Target, an Alpha-2-MRAP_C domain-containing protein from Onchocercidae (possibly a single domain of it): MQLFNKFNGNTLNGNSFEMSDKLNRELKMYHNNLIDSYDKLHRKVAQISEKVFNNEKVQNLWHLAVQNPNFTTSELESIRIELNHFDKRLEKMKYYDEELRAVKKQQEKLGKLNVFDEDVSSFEEENKRLQRKLRKLENYLETKIIHTEL

Starting design, a 72-residue minibinder: SDAEAALAAFAKTVRKKLKNGGPKAVRKFLKKKRRSMFDDDDDDDAEDMAVAGQMIRIGLDLLLQYKKEQLQ

The two are predicted to dock like this:
Amino acid sequence: MQLFNKFNGNTLNGNSFEMSDKLNRELKMYHNNLIDSYDKLHRKVAQISEKVFNNEKVQNLWHLAVQNPNFTTSELESIRIELNHFDKRLEKMKYYDEELRAVKKQQEKLGKLNVFDEDVSSFEEENKRLQRKLRKLENYLETKIIHTEL
Amino acid sequence: SDAEAALAAFAKTVRKKLKNGGPKAVRKFLKKKRRSMFDDDDDDDAEDMAVAGQMIRIGLDLLLQYKKEQLQ
């Protein structure tokens, strides 16, 4: 007992330092196994969720991210947030394109196509600008998810 | 409904800008509104996204109506 007081008081048996070190290694291993189990469970839950996103491209990127063994649960959550951001902007872009298309159809119905030409051209240019922003975001996400080793 | 009230308030704002600054002021306002709504990620509700799109539609329709009234 007195020989073992140099460790942590109540440590008993043979070489108390070696036994405490073995216990610490086992606790760290159990901790790591628990983290791995959480990661595996999170991946299974994500795979079971067939329609997490509205856009098919975004949904495919999510499935690729979940299947990538290089991502931790924390990294997958960050990717999910970024994909949600992208998915929502794609949906907003659809509304903007649909509304512009509806205005053009109304303009044609009135038989005076040039009445709205400056306004329509201005919003078409804006829609093209927004679509270029979405393409850049798409390329960033594809590189992050598909081309991680590059 | 809340969506109808929001759209009516937006239409009133656009009419005021049209009166004070004409088509150019409204076009600038609509572009600024569209960019703000496009960048805002706090809007998770599908109804809110539909209302956002309809605001832009209302603004463009009011511009068309104004220009139509400039015809004899």

The site was a mostly helical surface running from target His85 to Leu134; residues numbered 85 or higher below are always the target's. Tyr96, Val103, Phe123 and Leu130 offered nonpolar surface, bordered by basic residues such as Arg89 and Lys92 and acidic ones such as Glu118 and Asp119. The binder met it with its second and third helices and the acidic loop between them.

All structures and effects on binding here are a model's predictions, presumably reasonable but never measured. Each variant was compared with the template, the best design up to that point.

## Variant 1

Asp39→Gly with Leu60→Phe ranked far lower than the starting design. Asp39, ending helix 2, had formed a salt bridge with target Lys133, while Leu60 in helix 3 had packed against Val103 and Phe123. No reliable pose emerged, so a weakened helix end and crowding by the new ring both remained possible causes.

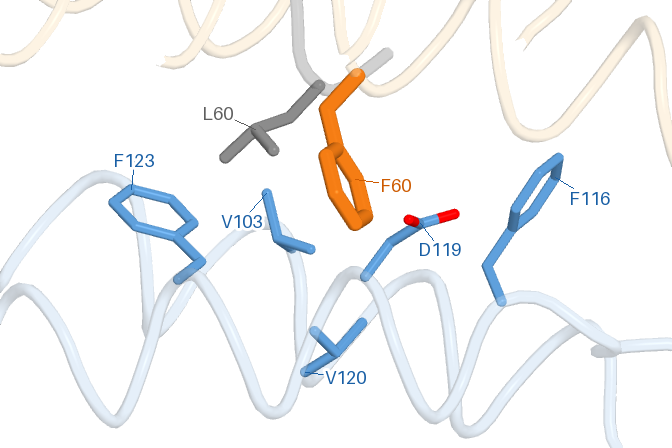
Leu60→Phe near target Val103 and Phe123, with the old side chain gray, the new one orange and target residues blue. Each close-up shows one of several predicted models, with close polar atoms joined by dashes; only those that persist from model to model count as bonds in the text.

## Variant 2

Lys31→Ala and Leu71→Phe left the ranking essentially unchanged. Alanine in helix 2 gave up the hydrogen bond to target Ser122 and the packing on Phe123, while Phe71, at the end of helix 3, settled against Val115. The changes were either minor or offsetting, and neither was kept.

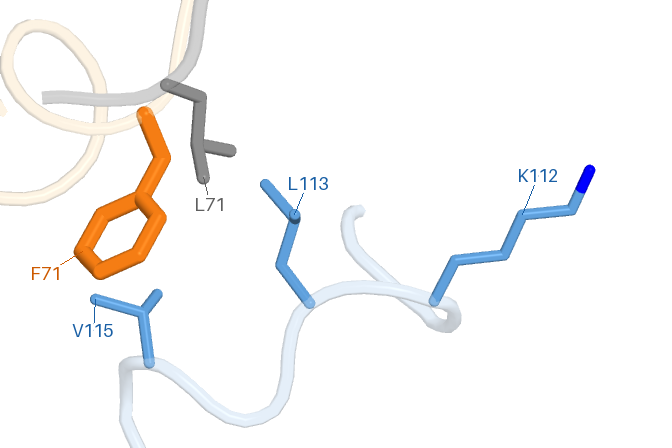
Leu71→Phe near target Lys112, Leu113 and Val115.

## Variant 3

The predicted effect of Ala5→Glu and Arg34→Lys was neutral. Position 5, in helix 1, lay outside the interface. Lys34 in helix 2 preserved arginine's hydrogen bonds to target Tyr96 and Asn127, though not its Phe123 contact, suggesting that the guanidinium group was dispensable. The template stayed.

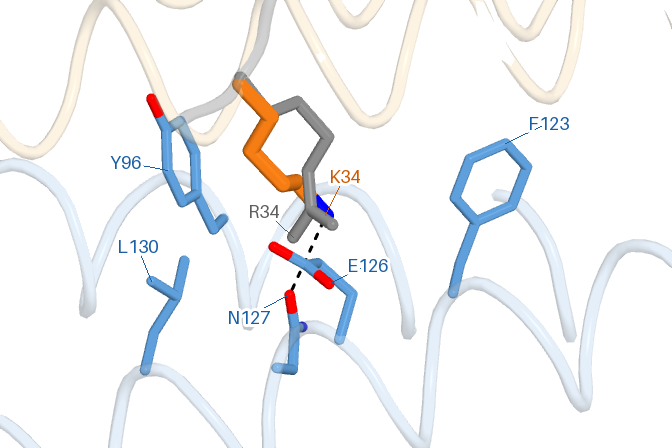
Arg34→Lys among target Tyr96, Phe123 and Asn127.

## Variant 4

Phe38→Ile, Asp39→Tyr, Leu63→Phe and Leu71→Val together ranked worse. Phe38 had lain against target Arg89, Tyr96, Leu130 and Leu134. Now the binder took a different pose, with positions 38, 39 and 71 disengaged and Phe63 resting on Leu110, Val115 and Phe116. Losing the helix 2 anchor may have let it shift.

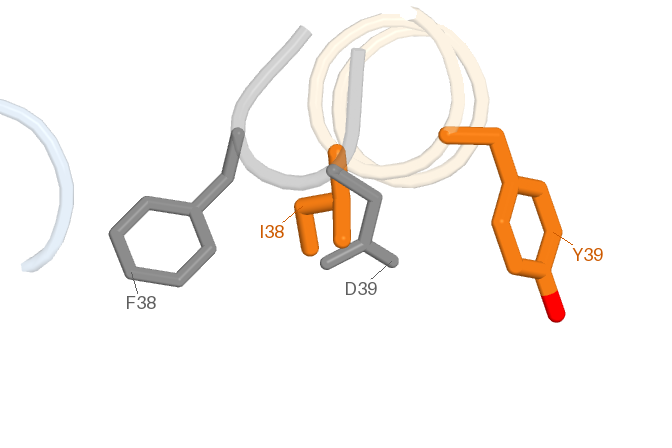
Phe38→Ile and Asp39→Tyr, with the old binder laid onto the new pose and no target residue close enough to be drawn.

## Variant 5

Phe38→Gly with Asp44→Glu had a strongly negative predicted effect. The model could not place the binder with confidence. Loop residue Asp44 had only grazed target Lys88 and kept its charge, so removing the Phe38 ring from its largely hydrophobic patch was the likelier cause.

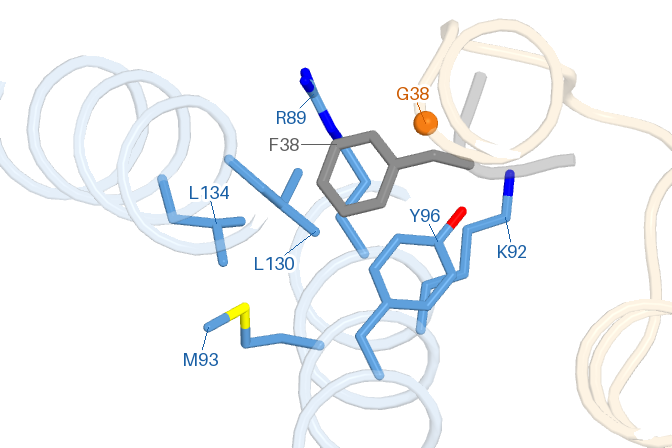
Phe38→Gly beside target Arg89, Tyr96, Leu130 and Leu134.

## Variant 6

The combination of Arg27→Tyr, Asp39→Glu, Met49→His and Ile56→Val ranked lower. Tyr27 in helix 2 packed on target Asp119 and Phe123 but lost arginine's salt bridges to Glu118 and Asp119. Glu39 still paired with Lys133; in helix 3, His49 added Lys88 to methionine's contacts and Val56 reached Glu99. No single cause could be separated out.

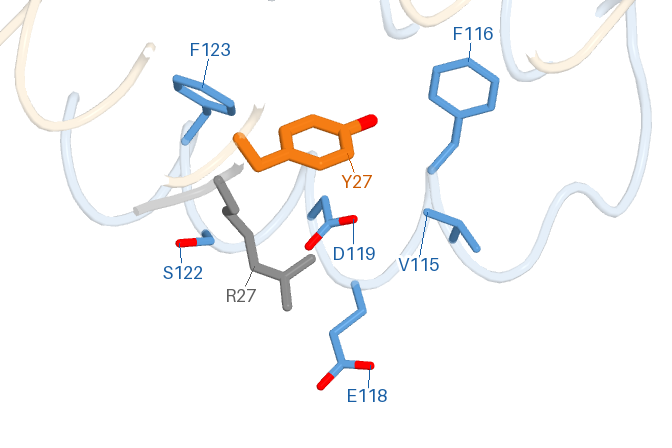
Arg27→Tyr near target Glu118, Asp119 and Phe123.

## Variant 7

With Asp39→Glu and Leu64→Phe, the ranking held steady. Glutamate kept the salt bridge to target Lys133, though the backbone hydrogen bond with Arg89 disappeared. Phe64 in helix 3 stayed on Phe116 and exchanged Gln106 for Val103. Preserving charge and hydrophobicity apparently sufficed, but neither mutation was adopted.

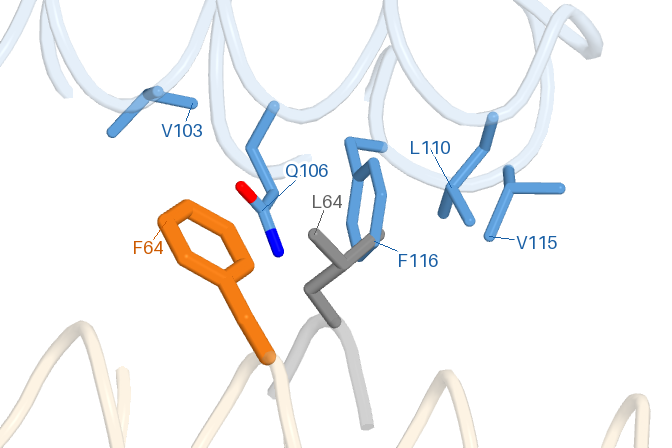
Leu64→Phe near target Val103, Gln106 and Phe116.

## Variant 8

Ala50→Lys and Asp61→Ile, both in helix 3, ranked far higher and gave a new template. Lys50 packed on target Tyr95, which alanine had only brushed. Asp61 had made no lasting contact, whereas Ile61 covered Val103 and Gln106. Binder Ile56 also reached Phe123, although Arg27 lost its Glu118 salt bridge. Burying more nonpolar surface plausibly drove the pair's gain.

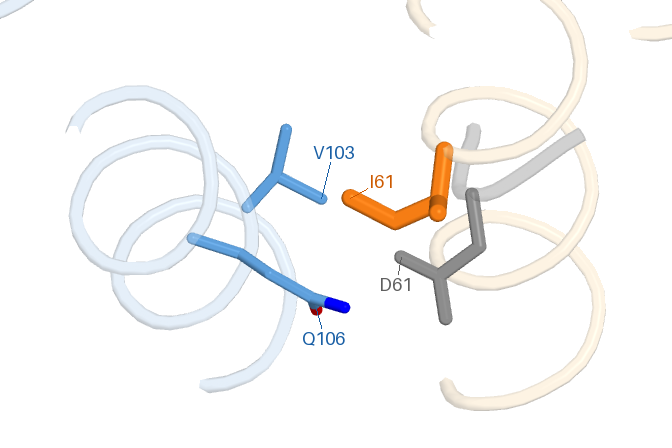
Asp61→Ile beside target Val103 and Gln106.

## Variant 9

Asp40→Tyr, Arg57→Ile, Leu64→Ile and Lys68→Arg ranked much worse than that template. Ile57 lost arginine's salt bridge to target Glu99 and its Val103 contact. Branched Ile64 hardly reached the target, where leucine had packed on Gln107, Leu110 and Val120. Arg68 traded a hydrogen bond to the Leu110 backbone for packing. These helix 3 losses probably outweighed Tyr40's new backbone hydrogen bond with Lys92.

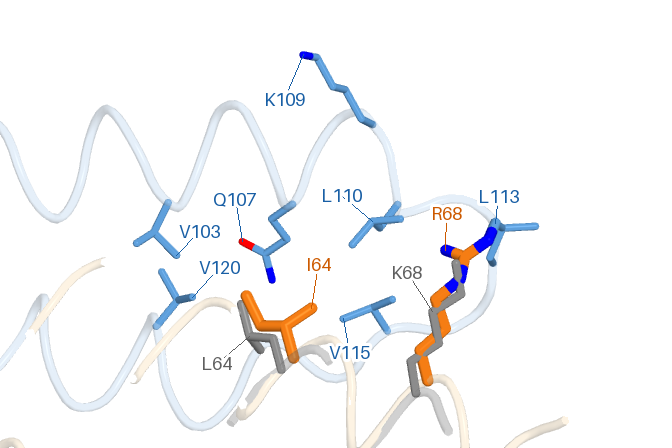
Leu64→Ile and Lys68→Arg near target Gln107, Leu110 and Val120.

## Variant 10

Gly53→His with Lys68→Phe made no appreciable difference to the ranking. His53, midway along helix 3, packed on target Tyr95 and Tyr96 and hydrogen-bonded to Glu99, where glycine had made little contact. Phe68 replaced lysine's hydrogen bond with packing on Leu110, Leu113 and Phe116. Binder Phe38 lost contact with Lys92 and Met93, perhaps offsetting the gains, and the template stood.

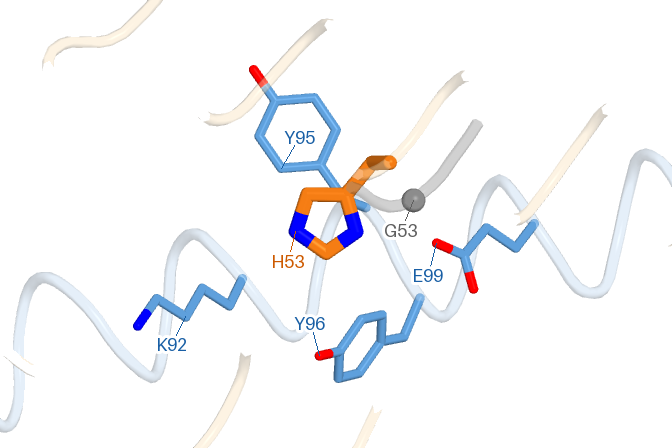
Gly53→His near target Tyr95, Tyr96 and Glu99.

## Variant 11

For Asp43→Glu and Gly53→Ile, the predicted effect was negative. Glu43 in the loop gained a salt bridge to target Lys88, and Ile53 packed on Tyr95, Tyr96 and Glu99. However, binder Asp44 and Met49 both lost contact with Lys88. A β-branched side chain may have fitted poorly at 53, but the contacts did not settle this.

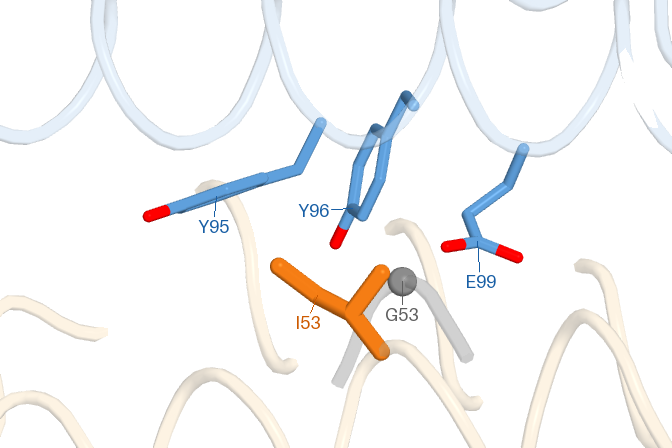
Gly53→Ile against target Tyr95, Tyr96 and Glu99.

## Variant 12

Arg27→Leu and Arg34→Glu ranked level with the template and were not kept. Leu27 gave up the salt bridge to target Asp119 but added packing on Phe123. Glu34 lost the Asn127 hydrogen bond yet still lay against Tyr96, Phe123 and Glu126. Positive charge seemed optional at both helix 2 positions.

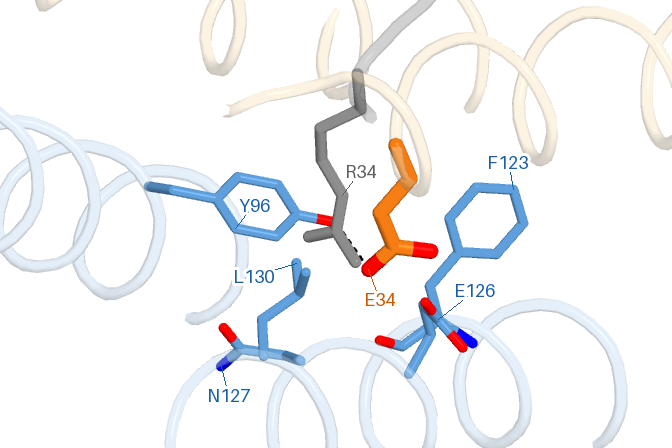
Arg34→Glu among target Tyr96, Phe123 and Glu126.

## Variant 13

Arg34→Lys with Gly53→Ala ranked better and became the template. Lys34 reproduced arginine's contacts. Ala53 packed on target Tyr95, Tyr96 and Glu99, while binder Gln54 reached Glu99 and Arg57 reached Ala102. A methyl group could both fill a small gap and stabilize the helix. Since Lys34 had appeared in a neutral variant, alanine was the likelier contributor, though it was never tested alone.

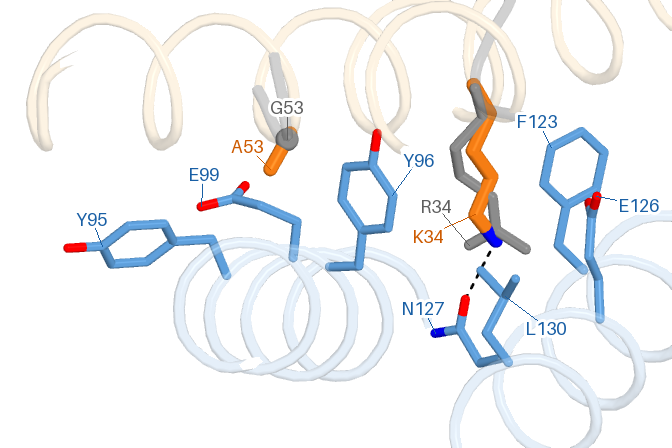
Arg34→Lys and Gly53→Ala around target Tyr95, Tyr96, Glu99 and Phe123.

## Variant 14

Together, Lys34→Phe, Ala46→Asp, Lys50→Ala and Ile61→Asp had a large negative predicted effect. Phe34 packed more widely but lost the hydrogen bond to target Asn127, and Asp46, early in helix 3, sat near the like-charged Glu91. The other mutations reversed variant 8. Ala50 still packed on Tyr95, whereas Asp61 largely withdrew from Val103 and Gln106, hinting that Ile61 mattered more.

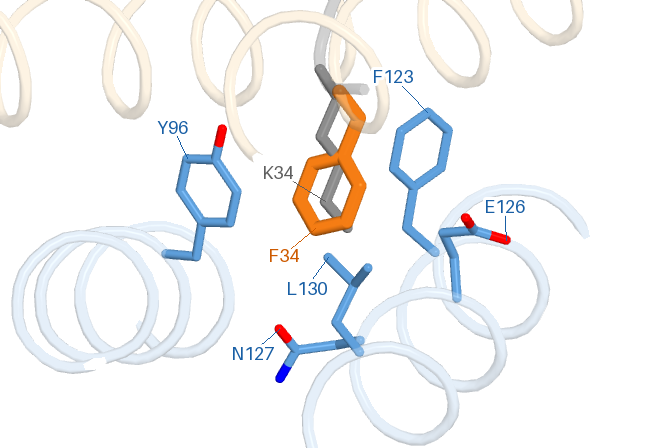
Lys34→Phe among target Tyr96, Phe123, Asn127 and Leu130.

## Variant 15

Asp42→Glu, Ala46→His, Leu63→Phe and Leu64→Lys ranked far below the template. No dependable pose was found. Positions 42 and 46 had contributed little contact, but Leu63 had packed on target Asp119, and Leu64 on Gln107, Asp117 and Val120. Added bulk at 63 or a charge at the previously hydrophobic 64 might have unseated helix 3.

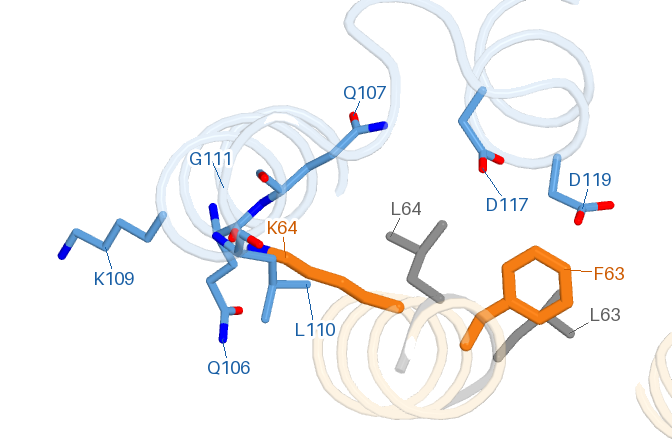
Leu64→Lys and Leu63→Phe near target Gln107, Asp117 and Asp119, with the variant laid onto the earlier design's pose.

## Variant 16

Introducing Lys31→Tyr and Lys50→Tyr made the design rank worse. Tyr31 left target Ser122 and Phe123 to hydrogen-bond with Glu126, while Tyr50 stayed on Tyr95. Variant 2 had tolerated losing the same Lys31 contacts, so their loss was an incomplete explanation. The rigid rings may have fitted less well than flexible lysines.

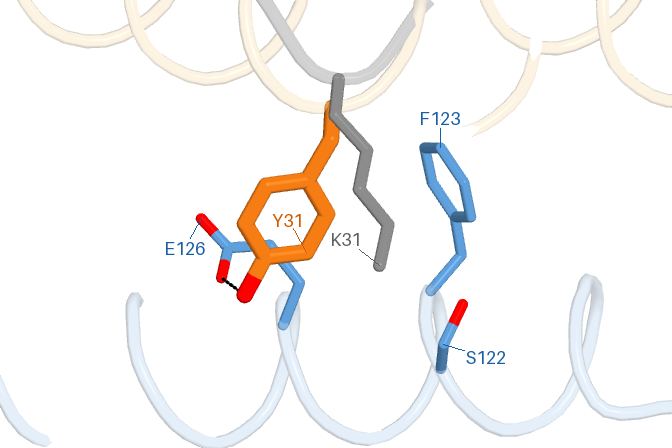
Lys31→Tyr near target Ser122, Phe123 and Glu126.

## Variant 17

The predicted effect of Arg27→Trp, Phe38→Pro, Lys50→Phe and Gln54→Ala was severely negative. The binder's placement became uncertain. These positions had contacted target Asp119, the Tyr96 patch, Tyr95 and Glu99, respectively. Proline was the leading suspect, since it removed the Phe38 ring and lacks the backbone NH that a helix uses for hydrogen bonding.

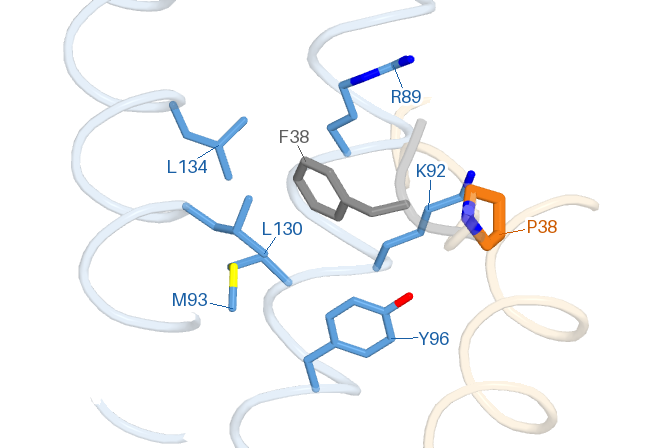
Phe38→Pro near target Arg89, Met93, Tyr96 and Leu130, with the variant laid onto the earlier design's pose.

## Variant 18

Met37→Phe and Ala46→Glu ranked neither higher nor lower. Phe37 in helix 2 retained methionine's backbone hydrogen bond with target Lys92. Glu46 packed on and hydrogen-bonded to Tyr95, which alanine had scarcely reached, but repulsion from Glu91 may have cancelled the benefit. The template was unchanged.

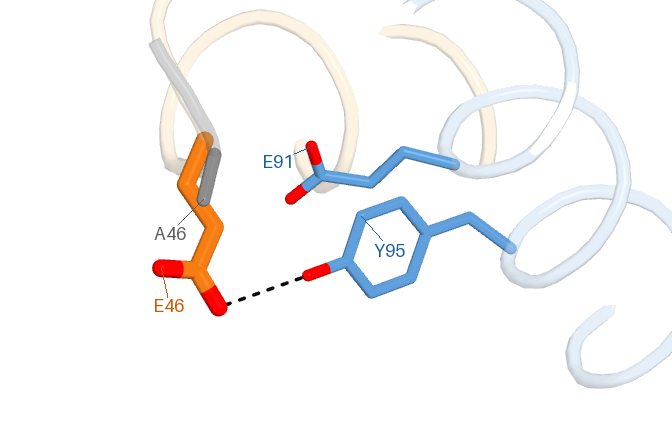
Ala46→Glu beside target Glu91 and Tyr95.

## Variant 19

Met37→Phe, Asp40→Ser, Asp44→His and Leu63→Ile had a positive predicted effect and were all kept. The new contacts converged on target Lys92: Phe37 packed against it, Ser40 made a backbone hydrogen bond, and His44 both packed and hydrogen-bonded, although Phe38 lost contact with it. Ile63 stayed on Asp119. Enclosing the lysine may have served better than nearby aspartates, but no mutation's share was isolated.

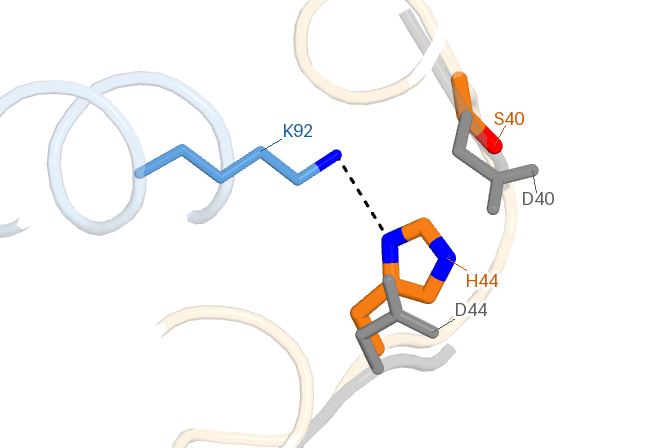
Asp44→His and Asp40→Ser around target Lys92.

## The final design

Variant 19 was the best overall: SDAEAALAAFAKTVRKKLKNGGPKAVRKFLKKKKRSFFDSDDDHDAEDMKVAAQMIRIGLILILQYKKEQLQ

It ranked far higher than the start and had a confidently predicted interface. It carried Arg34→Lys, Met37→Phe, Asp40→Ser, Asp44→His, Ala50→Lys, Gly53→Ala, Asp61→Ile and Leu63→Ile.

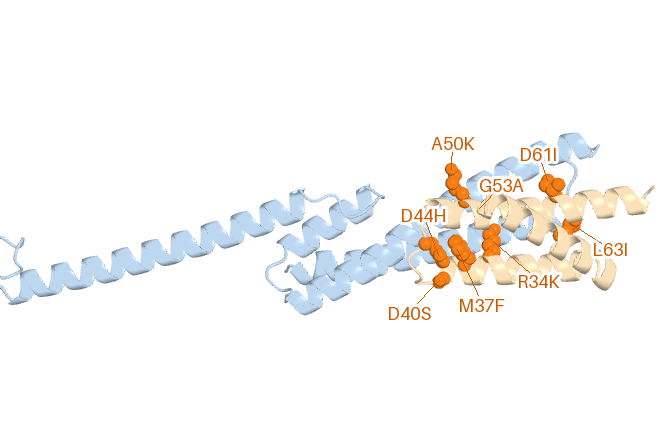
The final complex, with the target pale blue, the binder pale orange and side chains that differ from the start as orange spheres.

## What the predictions favored

Mutations always came in groups, so these preferences are inferences. In helix 2, the predictions favored keeping Phe38 against target Arg89, Met93, Tyr96, Leu130 and Leu134; every variant replacing it ranked lower. They also favored an acid at 39 facing Lys133, and a long, flexible, polar side chain at 34 across Tyr96 and Phe123. Around target Lys92, they favored Phe37 together with the polar Ser40 and His44.

In helix 3, they favored aliphatic side chains at 60, 61 and 64 over target Val103, Gln106, Leu110, Val120 and Phe123. Alanine at 53 and lysine at 50 suited Tyr95, and Arg57 complemented Glu99.

They argued against aspartate at 61, isoleucine at 53, isoleucine or lysine at 64, phenylalanine at 60 or 63, and an acid beside target Glu91, which never came with a gain. Larger side chains often added contacts without improving the ranking. The predicted gains came with closer packing along helix 3 and around Lys92, while Phe38 stayed in place.